Mutating a nanobody against a polymerase beta-like protein

The target, a polymerase beta-like protein from the Microgenomates group, or possibly one domain of it: MKSDALKIAKKFVVSIKTNGIPVTTAYLFGSYAKGNPHPGSDIDVCIVSSKLGKDFIDEYVKLSTVAGKIDDRIEPHPMSPADFAEKYNLLAHEVKTQGIPIIL

The starting nanobody: QVQLVESVGGLVQPGDSLRLSCAASGPDVDIFAMAWFRQVPGKEREFVSHIRLLGKAHYADSVEGRFTISRDSAKRTVYLQMNTLAPEDTAAYYCAATFGPSSNYYDPGTWESWGQGTLVTVSS

Predicted structure:
Amino acid sequence: MKSDALKIAKKFVVSIKTNGIPVTTAYLFGSYAKGNPHPGSDIDVCIVSSKLGKDFIDEYVKLSTVAGKIDDRIEPHPMSPADFAEKYNLLAHEVKTQGIPIIL
Amino acid sequence: QVQLVESVGGLVQPGDSLRLSCAASGPDVDIFAMAWFRQVPGKEREFVSHIRLLGKAHYADSVEGRFTISRDSAKRTVYLQMNTLAPEDTAAYYCAATFGPSSNYYDPGTWESWGQGTLVTVSS
Repeated sequence: MKSDALKIAKKFVVSIKTNGIPVTTAYLFGSYAKGNPHPGSDIDVCIVSSKLGKDFIDEYVKLSTVAGKIDDRIEPHPMSPADFAEKYNLLAHEVKTQGIPIIL
Repeated sequence: QVQLVESVGGLVQPGDSLRLSCAASGPDVDIFAMAWFRQVPGKEREFVSHIRLLGKAHYADSVEGRFTISRDSAKRTVYLQMNTLAPEDTAAYYCAATFGPSSNYYDPGTWESWGQGTLVTVSS
């Protein structure tokens, strides 16, 4: 379950890089990372990239297109390095405290 | 601030259908996802369904197969088609919206804007 989600997340990150988006770091987070997924739970993947964080809707659509070719449970969370480092960014805080780094 | 207004609910008989709508007004910001929750007096709000920007939708087990959520992004409106209504579906139905993705759409705390609610009564 967590192991399967991590394998799927790794494949997603590899595919993002193949599509020309550099990845500074990536994390699996949410219920799959915590080990308590529900029916309908997403595989939440935070993607930190110097080419992300500029237009969330456009970036979400692009990343979701890549995700859909792999597993339709993947929910991408695009983020800039600055947003990820921001102390008051609630999503970044959740990712750092509860996420599993995706090591390629 | 985005305001959400649900359509008028109703009193129906078991087995009937009812369609709810919820329209957003106010600032022209992109709405990432919209949802329906319901609440019976004395109980906590219960997740019913949500739909995201690209049309992905999920349902509570108790309504899956009977209820259908849909969305019209141009009208900033979400709909809930409720078929095969039963007395246990009697509740105040609330529309909700959020402006970014979440790791838990079932949690009421995820949702940033809420409607005032509309009563649906299914006679026993």

Residues are numbered sequentially along each chain, not by an antibody scheme. The target site has a largely hydrophobic helical face with Phe56, Ile57, Tyr60 and Val61, and an acidic region with Asp42, Asp44 and Glu75. Phe29, His38, Gly40, His77 and Glu94 also belong to the site. The nanobody meets it with all three binding loops, CDR1, CDR2 and CDR3. All structures and binding effects here are computed, and none has been tested experimentally.

Each trial is compared with the parent sequence, the best design up to that point. Mutated residues are always the binder's.

Trial 1 puts arginine in place of Tyr105, a CDR3 residue that hydrogen-bonds to target Glu75. The design ranks worse and is dropped. Arginine forms salt bridges with target Asp42 and Glu75, so the contacts alone do not explain the loss. The tyrosine ring may fit this space better than a flexible, charged chain.

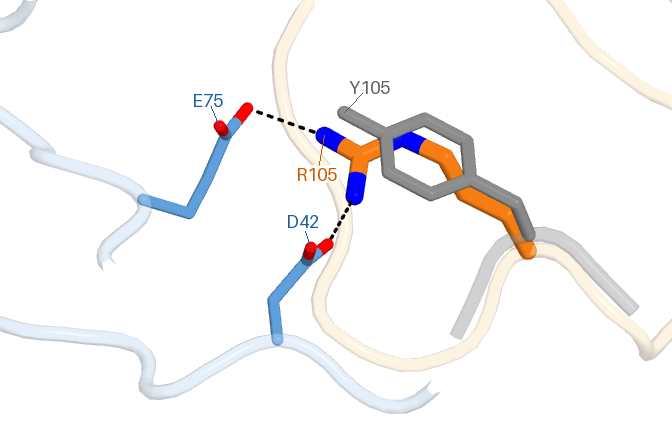
Arginine in place of Tyr105 near target Asp42 and Glu75, with the old side chain gray, the new one orange and target residues blue. These views use one predicted model apiece and draw its polar contacts as dashes; the description keeps to bonds found in a majority of the models.

Trial 2 combines tyrosine in place of Phe32 (CDR1), glutamine in place of Leu54 (CDR2) and phenylalanine in place of Ser103 (CDR3). On the target, Phe32 lies against Phe56 and Tyr60, Leu54 against Tyr60 and Val61, and Ser103 touches Phe29 and hydrogen-bonds to Glu94. The modelled interface deteriorates sharply. No reliable binding arrangement emerges, so new contacts cannot be read and no single mutation can be blamed.

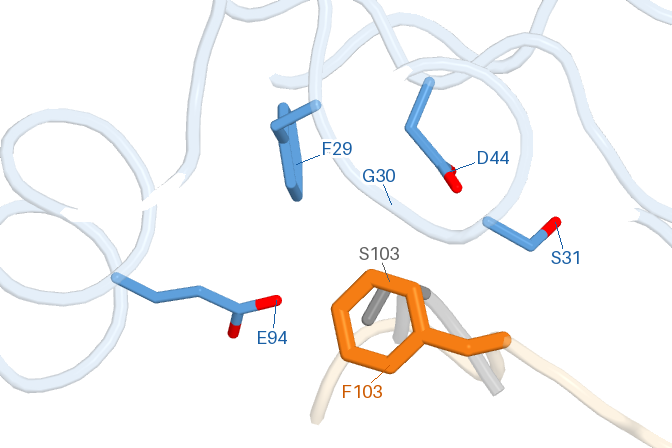
Phenylalanine in place of Ser103, with target Phe29, Gly30, Ser31, Asp44 and Glu94.

Trial 3 has glutamate in place of Asp30, which touches target Ile57 from CDR1, and arginine in place of Gly100, a CDR3 residue with no lasting target contact. The pair is predicted to strengthen binding and becomes the parent sequence. Glu30 still touches Ile57. Arg100 lies against target Phe56 and hydrogen-bonds to the backbone of target Pro78, while binder Pro101 gains contact with target Tyr60. A long side chain where there was none plausibly adds useful surface, though the two mutations are not separated.

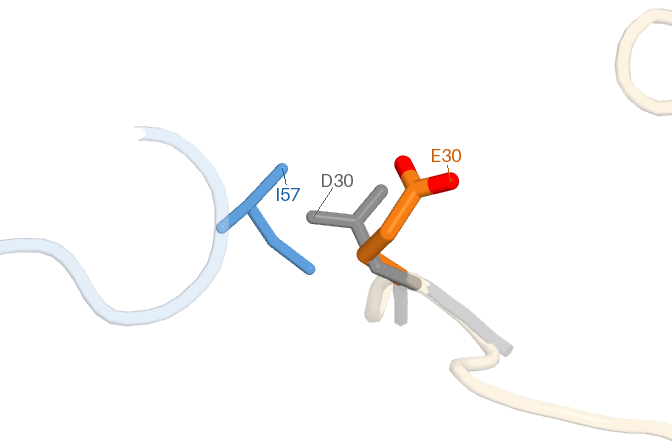
Glutamate in place of Asp30, beside target Ile57.

Trial 4 tests serine in place of Arg52, the CDR2 residue that forms salt bridges with target Asp42 and Glu75. This ranks far worse. Serine makes no stable contact, and a new salt bridge from binder Lys56 to Glu75 does not compensate. The acidic pair appears to need a long, positive side chain at position 52.

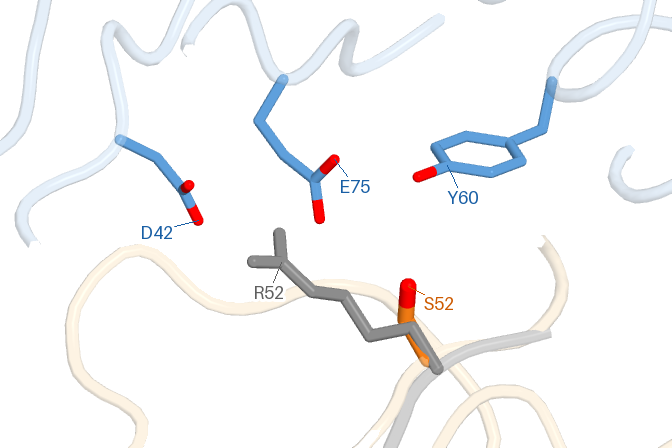
Serine in place of Arg52, with target Asp42, Tyr60 and Glu75.

Trial 5 places isoleucine in place of Thr98, a CDR3 residue without a consistent target contact. The variant outperforms the parent in silico and is carried forward. Isoleucine does not engage the target either, so contacts offer no explanation. An effect on the shape of the loop is possible.

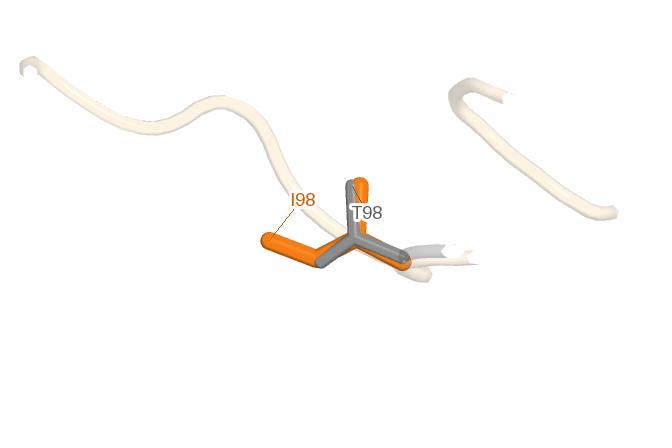
Isoleucine in place of Thr98, with no target residue close enough to draw.

Trial 6 uses aspartate in place of Glu30, next to target Ile57, and leucine in place of Phe32, against target Phe56 and Tyr60. The ranking is about level, and the parent stays. Both new residues keep those partners. Binder Tyr105 now leans on target Glu75, while binder Leu54 loses Tyr60. Position 32 may not need an aromatic ring.

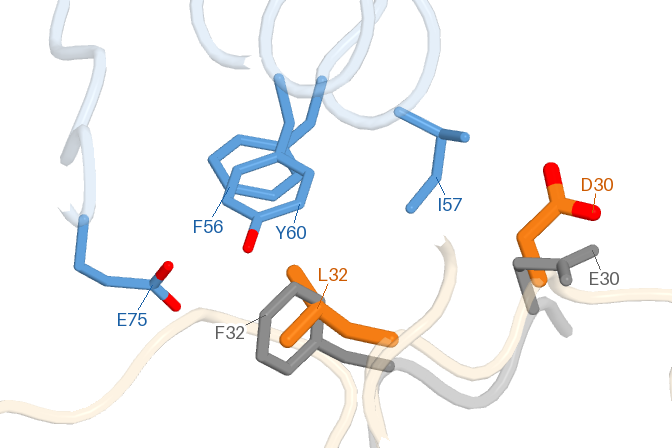
Leucine in place of Phe32 and aspartate in place of Glu30, with target Phe56, Ile57, Tyr60 and Glu75.

Trial 7 introduces phenylalanine in place of Pro101, which sits in CDR3 against target Phe56, Tyr60 and Glu75. By the model, the design is much less likely to bind. The ring reaches target Phe56, His77, Pro78 and Leu91, but the rest of the loop suffers: Ser103 leaves target Phe29, Tyr105 loses its hydrogen bond to Glu75, and Tyr106 leaves target His38. The compact, rigid proline probably helps hold CDR3 in position.

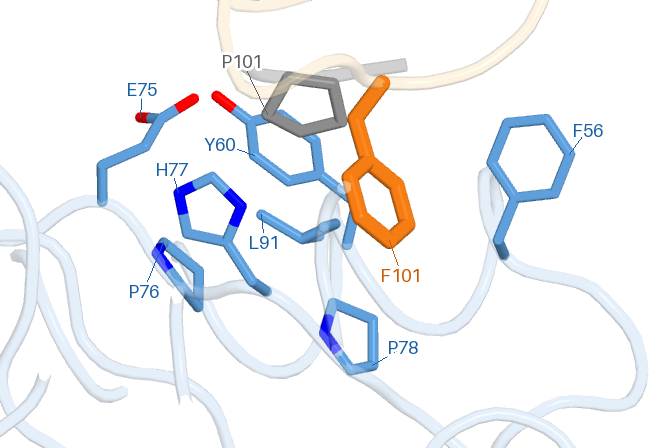
Phenylalanine in place of Pro101, with target Phe56, Tyr60, Glu75, Pro76, His77, Pro78 and Leu91.

Trial 8 is leucine in place of Phe32 alone, again changing the ring that meets target Phe56 and Tyr60. Predicted binding is essentially unchanged, and the parent is kept. Leucine retains only Tyr60. Binder Leu54 shifts from Tyr60 to Val61, and binder His58 loses a hydrogen bond to the backbone of target Gly40. Since trial 6 gives the same outcome, the choice of aspartate or glutamate at position 30 seems to matter little.

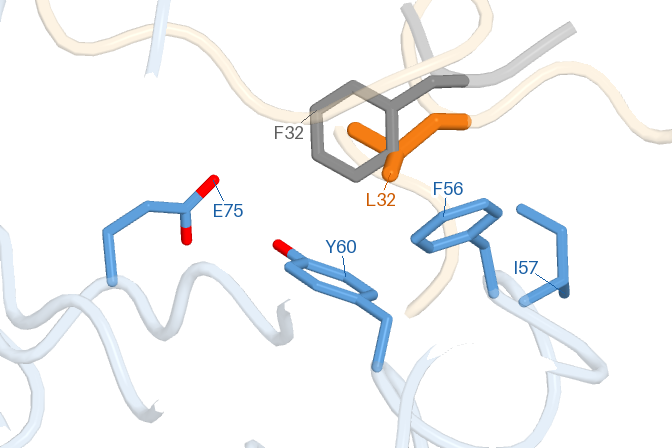
Leucine in place of Phe32, with target Phe56, Ile57, Tyr60 and Glu75.

Trial 9 brings aspartate in place of Glu30, isoleucine in place of Ala57 (CDR2) and threonine in place of Ser102 (CDR3). Glu30 touches target Ile57, Ala57 has no regular target contact, and Ser102 only grazes target Asp44 and His77. The modelled interface improves, making this the new parent sequence. The contacts at all three positions stay as they were and do not account for the gain. The two beta-branched side chains might steady their loops, but neither is tested alone.

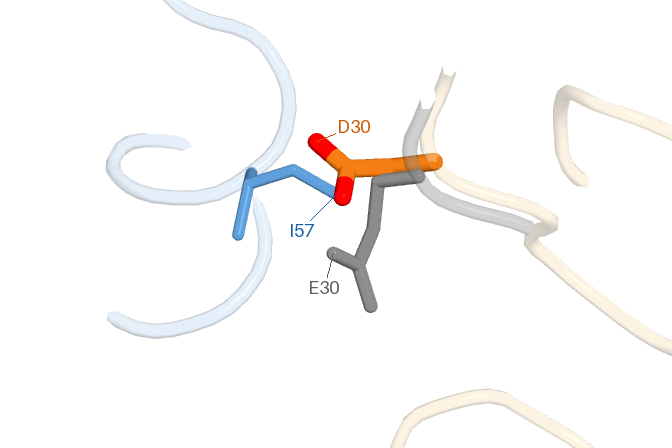
Aspartate in place of Glu30, beside target Ile57.

Trial 10 alters CDR3 with serine in place of Thr102, alanine in place of Ser103 and arginine in place of Tyr105. Thr102 brushes target Asp44 and His77, Ser103 meets Phe29 and Glu94, and Tyr105 bonds to Glu75. The design underperforms heavily in silico. Ser102 just reaches His77, Ala103 keeps Phe29 but cannot hydrogen-bond to Glu94, and Arg105 pairs with Asp42 and Asp44. Losing the serine hydroxyl may add to the cost of arginine seen in trial 1.

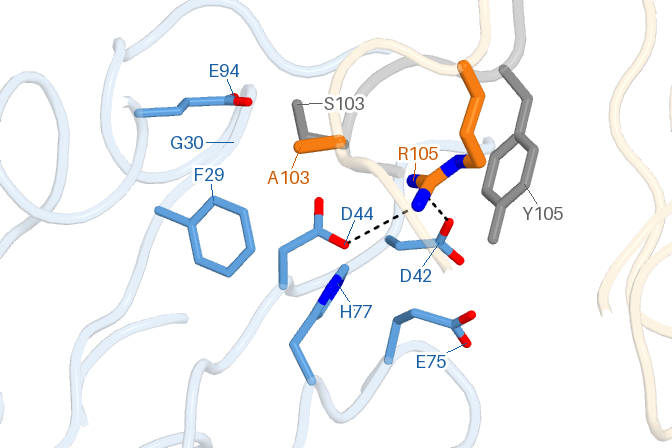
Alanine in place of Ser103 and arginine in place of Tyr105, with target Phe29, Gly30, Asp42, Asp44, Glu75, His77 and Glu94.

Trial 11 takes lysine in place of Arg100, asparagine in place of Thr102 and glutamine in place of Tyr105. The old residues respectively rest on target Phe56, skim Asp44 and His77, and hydrogen-bond to Glu75. Binding is predicted to weaken greatly. Lys100 and Asn102 keep the same partners, but Gln105 hardly reaches Glu75. That lost bond is the most visible change, though any of the mutations could contribute.

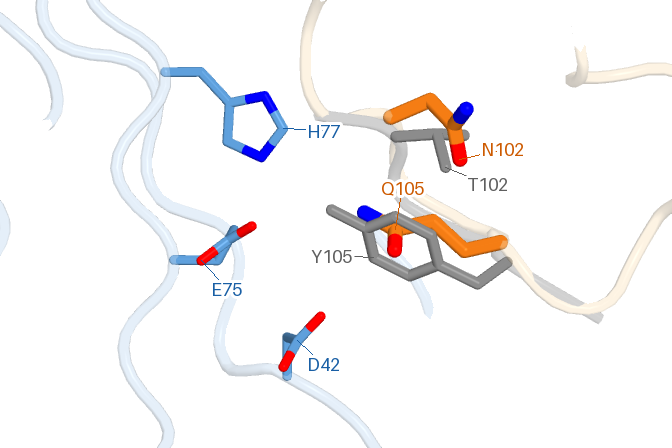
Glutamine in place of Tyr105 and asparagine in place of Thr102, with target Asp42, Glu75 and His77.

Trial 12 has glutamate in place of Asp30, arginine in place of Ile98 and serine in place of Thr102. Asp30 touches target Ile57, Ile98 has no firm target contact, and Thr102 lightly meets Asp44 and His77. The variant ranks about even with the parent, which stays. Glu30 keeps its partner, Arg98 finds none, and Ser102 adds only a faint touch on target Asp42. These peripheral positions seem to tolerate some variety.

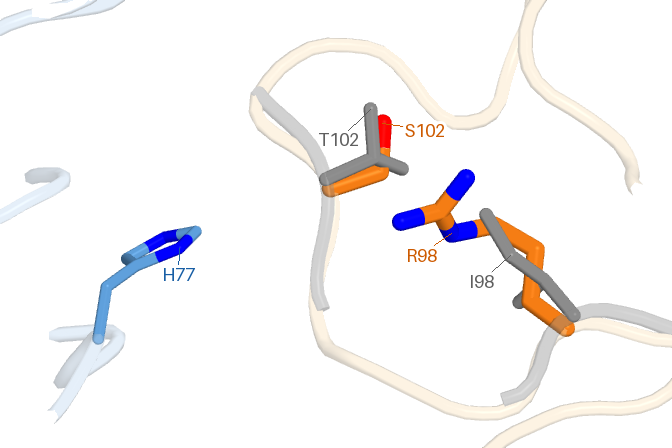
Serine in place of Thr102 and arginine in place of Ile98, with target His77.

Trial 13 joins lysine in place of Arg52, serine in place of Pro101 and arginine in place of Tyr105. On the target, Arg52 pairs with Asp42 and Glu75, Pro101 contacts Phe56, Glu75 and His77, and Tyr105 bonds to Glu75. The modelled interface deteriorates. Lys52 preserves both salt bridges. Ser101 gives up Phe56 but hydrogen-bonds to His77 and the Pro76 backbone, and Arg105 turns to Asp42 and the Gly40 backbone. Arg105 is unfavorable by itself in trial 1, so the effects of the other mutations remain uncertain.

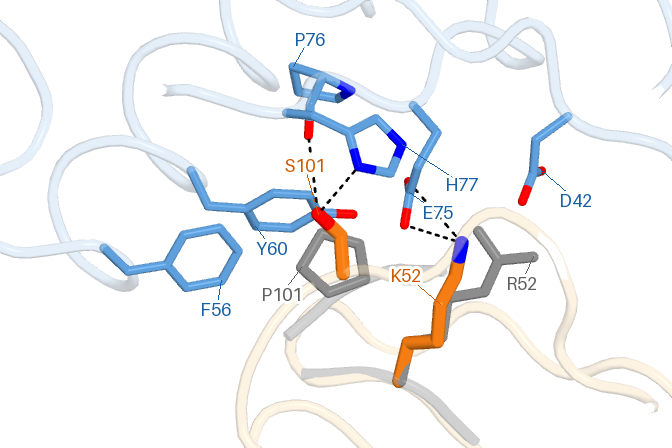
Serine in place of Pro101 and lysine in place of Arg52, with target Asp42, Phe56, Tyr60, Glu75, Pro76 and His77.

Trial 14 tests asparagine in place of Ser103, which touches target Phe29 and hydrogen-bonds to Glu94. The result ranks far worse. Asparagine keeps both interactions and also meets target Gly30, so no missing contact explains the drop. The space may simply be too tight for a larger side chain.

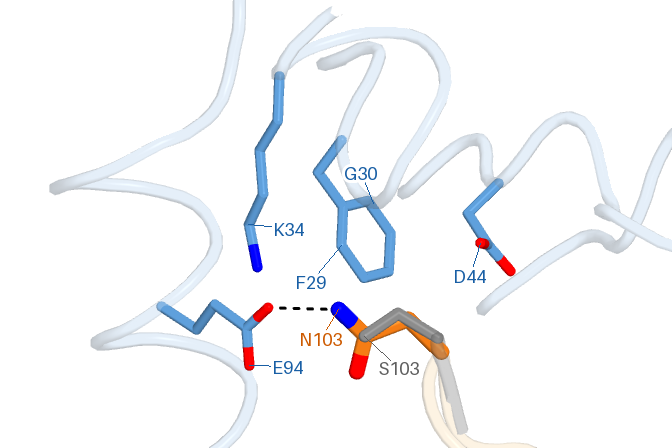
Asparagine in place of Ser103, with target Phe29, Gly30, Lys34, Asp44 and Glu94.

Trial 15 pairs proline in place of Leu53, a CDR2 residue against target Ile57, with aspartate in place of Tyr105, the partner of target Glu75. The model makes this design far less likely to bind. Pro53 scarcely reaches Ile57, and Asp105 holds no target contact. Lost hydrophobic packing and a negative charge near an acidic surface are both plausible causes.

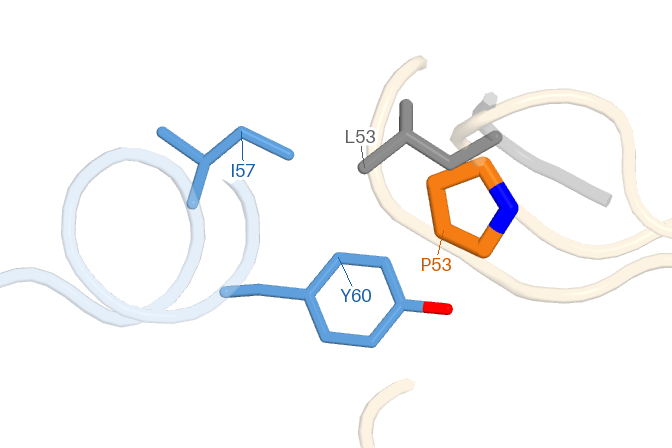
Proline in place of Leu53, with target Ile57 and Tyr60.

Trial 16 sets methionine in place of Arg100, against target Phe56, and lysine in place of Tyr106, against target His38. The modelled interface deteriorates markedly. Met100 still meets Phe56, but Lys106 is almost clear of His38, and binder Pro101 and Tyr105 lose their interactions with target Glu75. Either mutation may unsettle CDR3.

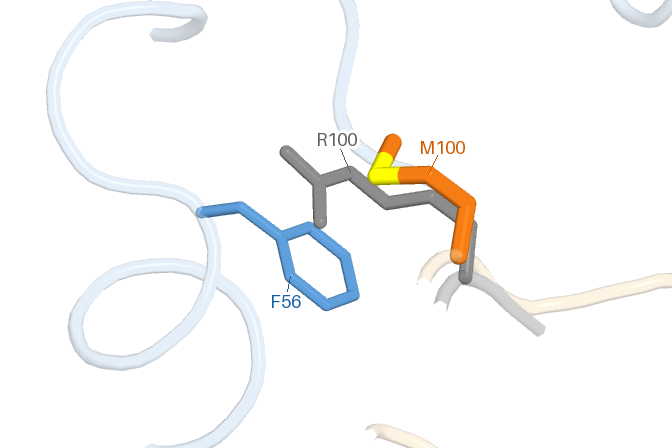
Methionine in place of Arg100, beside target Phe56.

Trial 17 combines tyrosine in place of Phe32, methionine in place of Arg100 and valine in place of Thr102. Phe32 contacts target Phe56 and Tyr60, Arg100 contacts Phe56, and Thr102 grazes Asp44 and His77. A large weakening of binding is predicted. All those contacts persist, and Tyr32 adds hydrogen bonds to Tyr60 and Glu75, leaving the result unexplained by contacts. Methionine's lack of positive charge is one possibility, shared with trial 16.

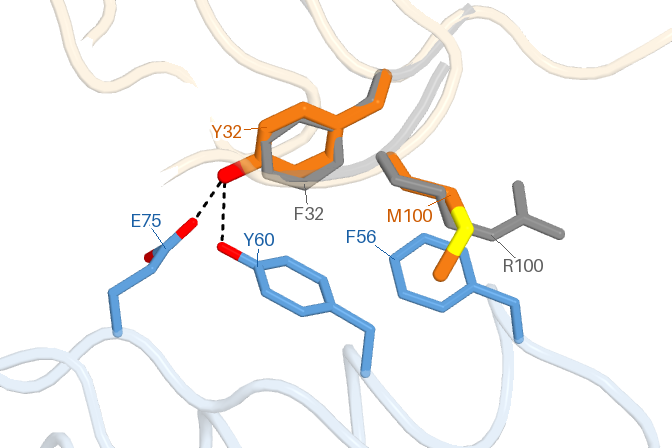
Tyrosine in place of Phe32 and methionine in place of Arg100, with target Phe56, Tyr60 and Glu75.

Trial 18 uses isoleucine in place of Phe32, methionine in place of Leu54 and leucine in place of Ser103. On the target, Phe32 meets Phe56 and Tyr60, Leu54 meets Tyr60, and Ser103 meets Phe29 and Glu94. In silico, the variant falls far below the parent. Ile32 adds target Ile57 as binder Leu53 loses it, and Met54 moves to Val61 and Ser64. Leu103 presses on Phe29, Gly30, Asp44 and Glu94 without the hydrogen bond. A bulky hydrophobic group among acids is a likely liability, though it is not isolated here.

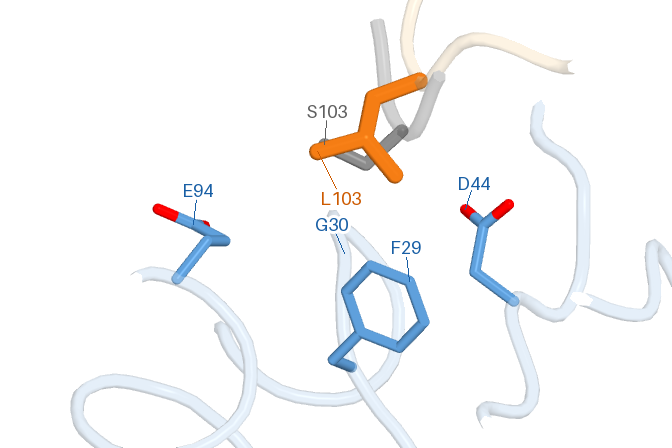
Leucine in place of Ser103, with target Phe29, Gly30, Asp44 and Glu94.

Trial 19 has alanine in place of Arg52, methionine in place of Arg100 and arginine in place of Tyr105. The old residues respectively engage target Asp42 and Glu75, Phe56, and Glu75. The design ranks much worse. Ala52 loses hold of the target, Met100 stays on Phe56, and Arg105 binds Asp42 and the Gly40 backbone. Binder Lys56 picks up Glu75, but as in trial 4, nearby positive charges do not appear to substitute for one at position 52.

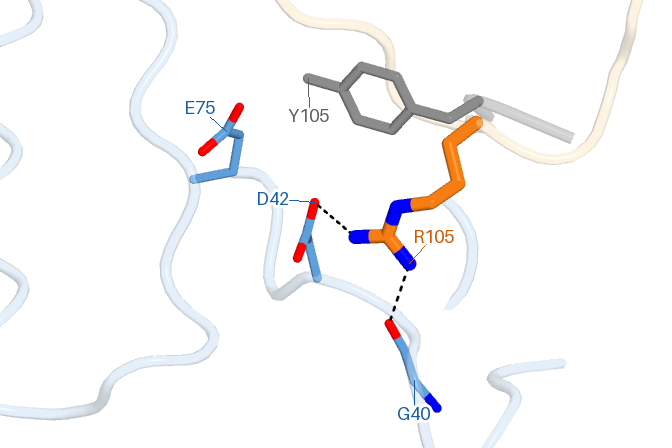
Arginine in place of Tyr105, with target Gly40, Asp42 and Glu75.

The best design overall comes from trial 9. It ranks far better than the start, and its interface is predicted with confidence. It carries isoleucine in place of Ala57, isoleucine in place of Thr98, arginine in place of Gly100 and threonine in place of Ser102, with position 30 back at aspartate.

The final sequence: QVQLVESVGGLVQPGDSLRLSCAASGPDVDIFAMAWFRQVPGKEREFVSHIRLLGKIHYADSVEGRFTISRDSAKRTVYLQMNTLAPEDTAAYYCAAIFRPTSNYYDPGTWESWGQGTLVTVSS

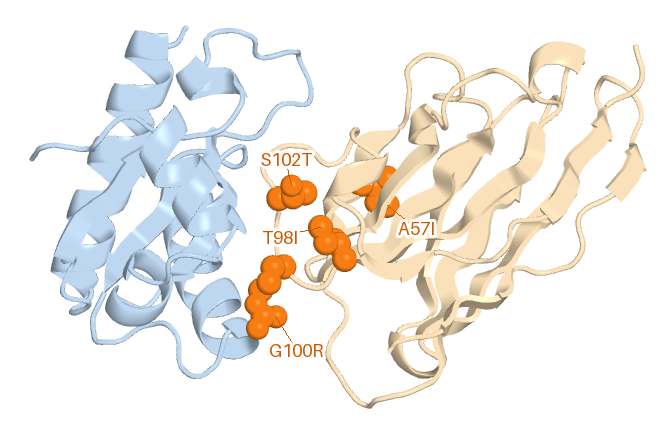
The final complex, with the target pale blue, the binder pale orange and side chains that differ from the start as orange spheres.

The predictions favor a binder that meets the target's acidic Asp42 and Glu75 with a long positive side chain at position 52. Arginine is best supported, and lysine keeps the salt bridges in a design that ranks worse. Binder Lys56 and His58 assist at target Asp42 and Gly40. The helical face suits hydrophobic side chains: phenylalanine or leucine at binder position 32, with Leu53 and Leu54 covering target Ile57 and Tyr60.

In CDR3, the models favor Arg100 along target Phe56, a compact Pro101, a small Ser103 bonding to target Glu94, Tyr105 bonding to target Glu75, and Tyr106 against target His38, although the roles of Arg100 and Tyr106 rest on combined mutations. Positions 30, 98 and 102 allow more freedom, and changes away from the contact surface can still help. The predictions argue against shortening residue 52, adding bulk at 101 or 103, and trading Tyr105 for a charged residue, even when the replacement forms new salt bridges.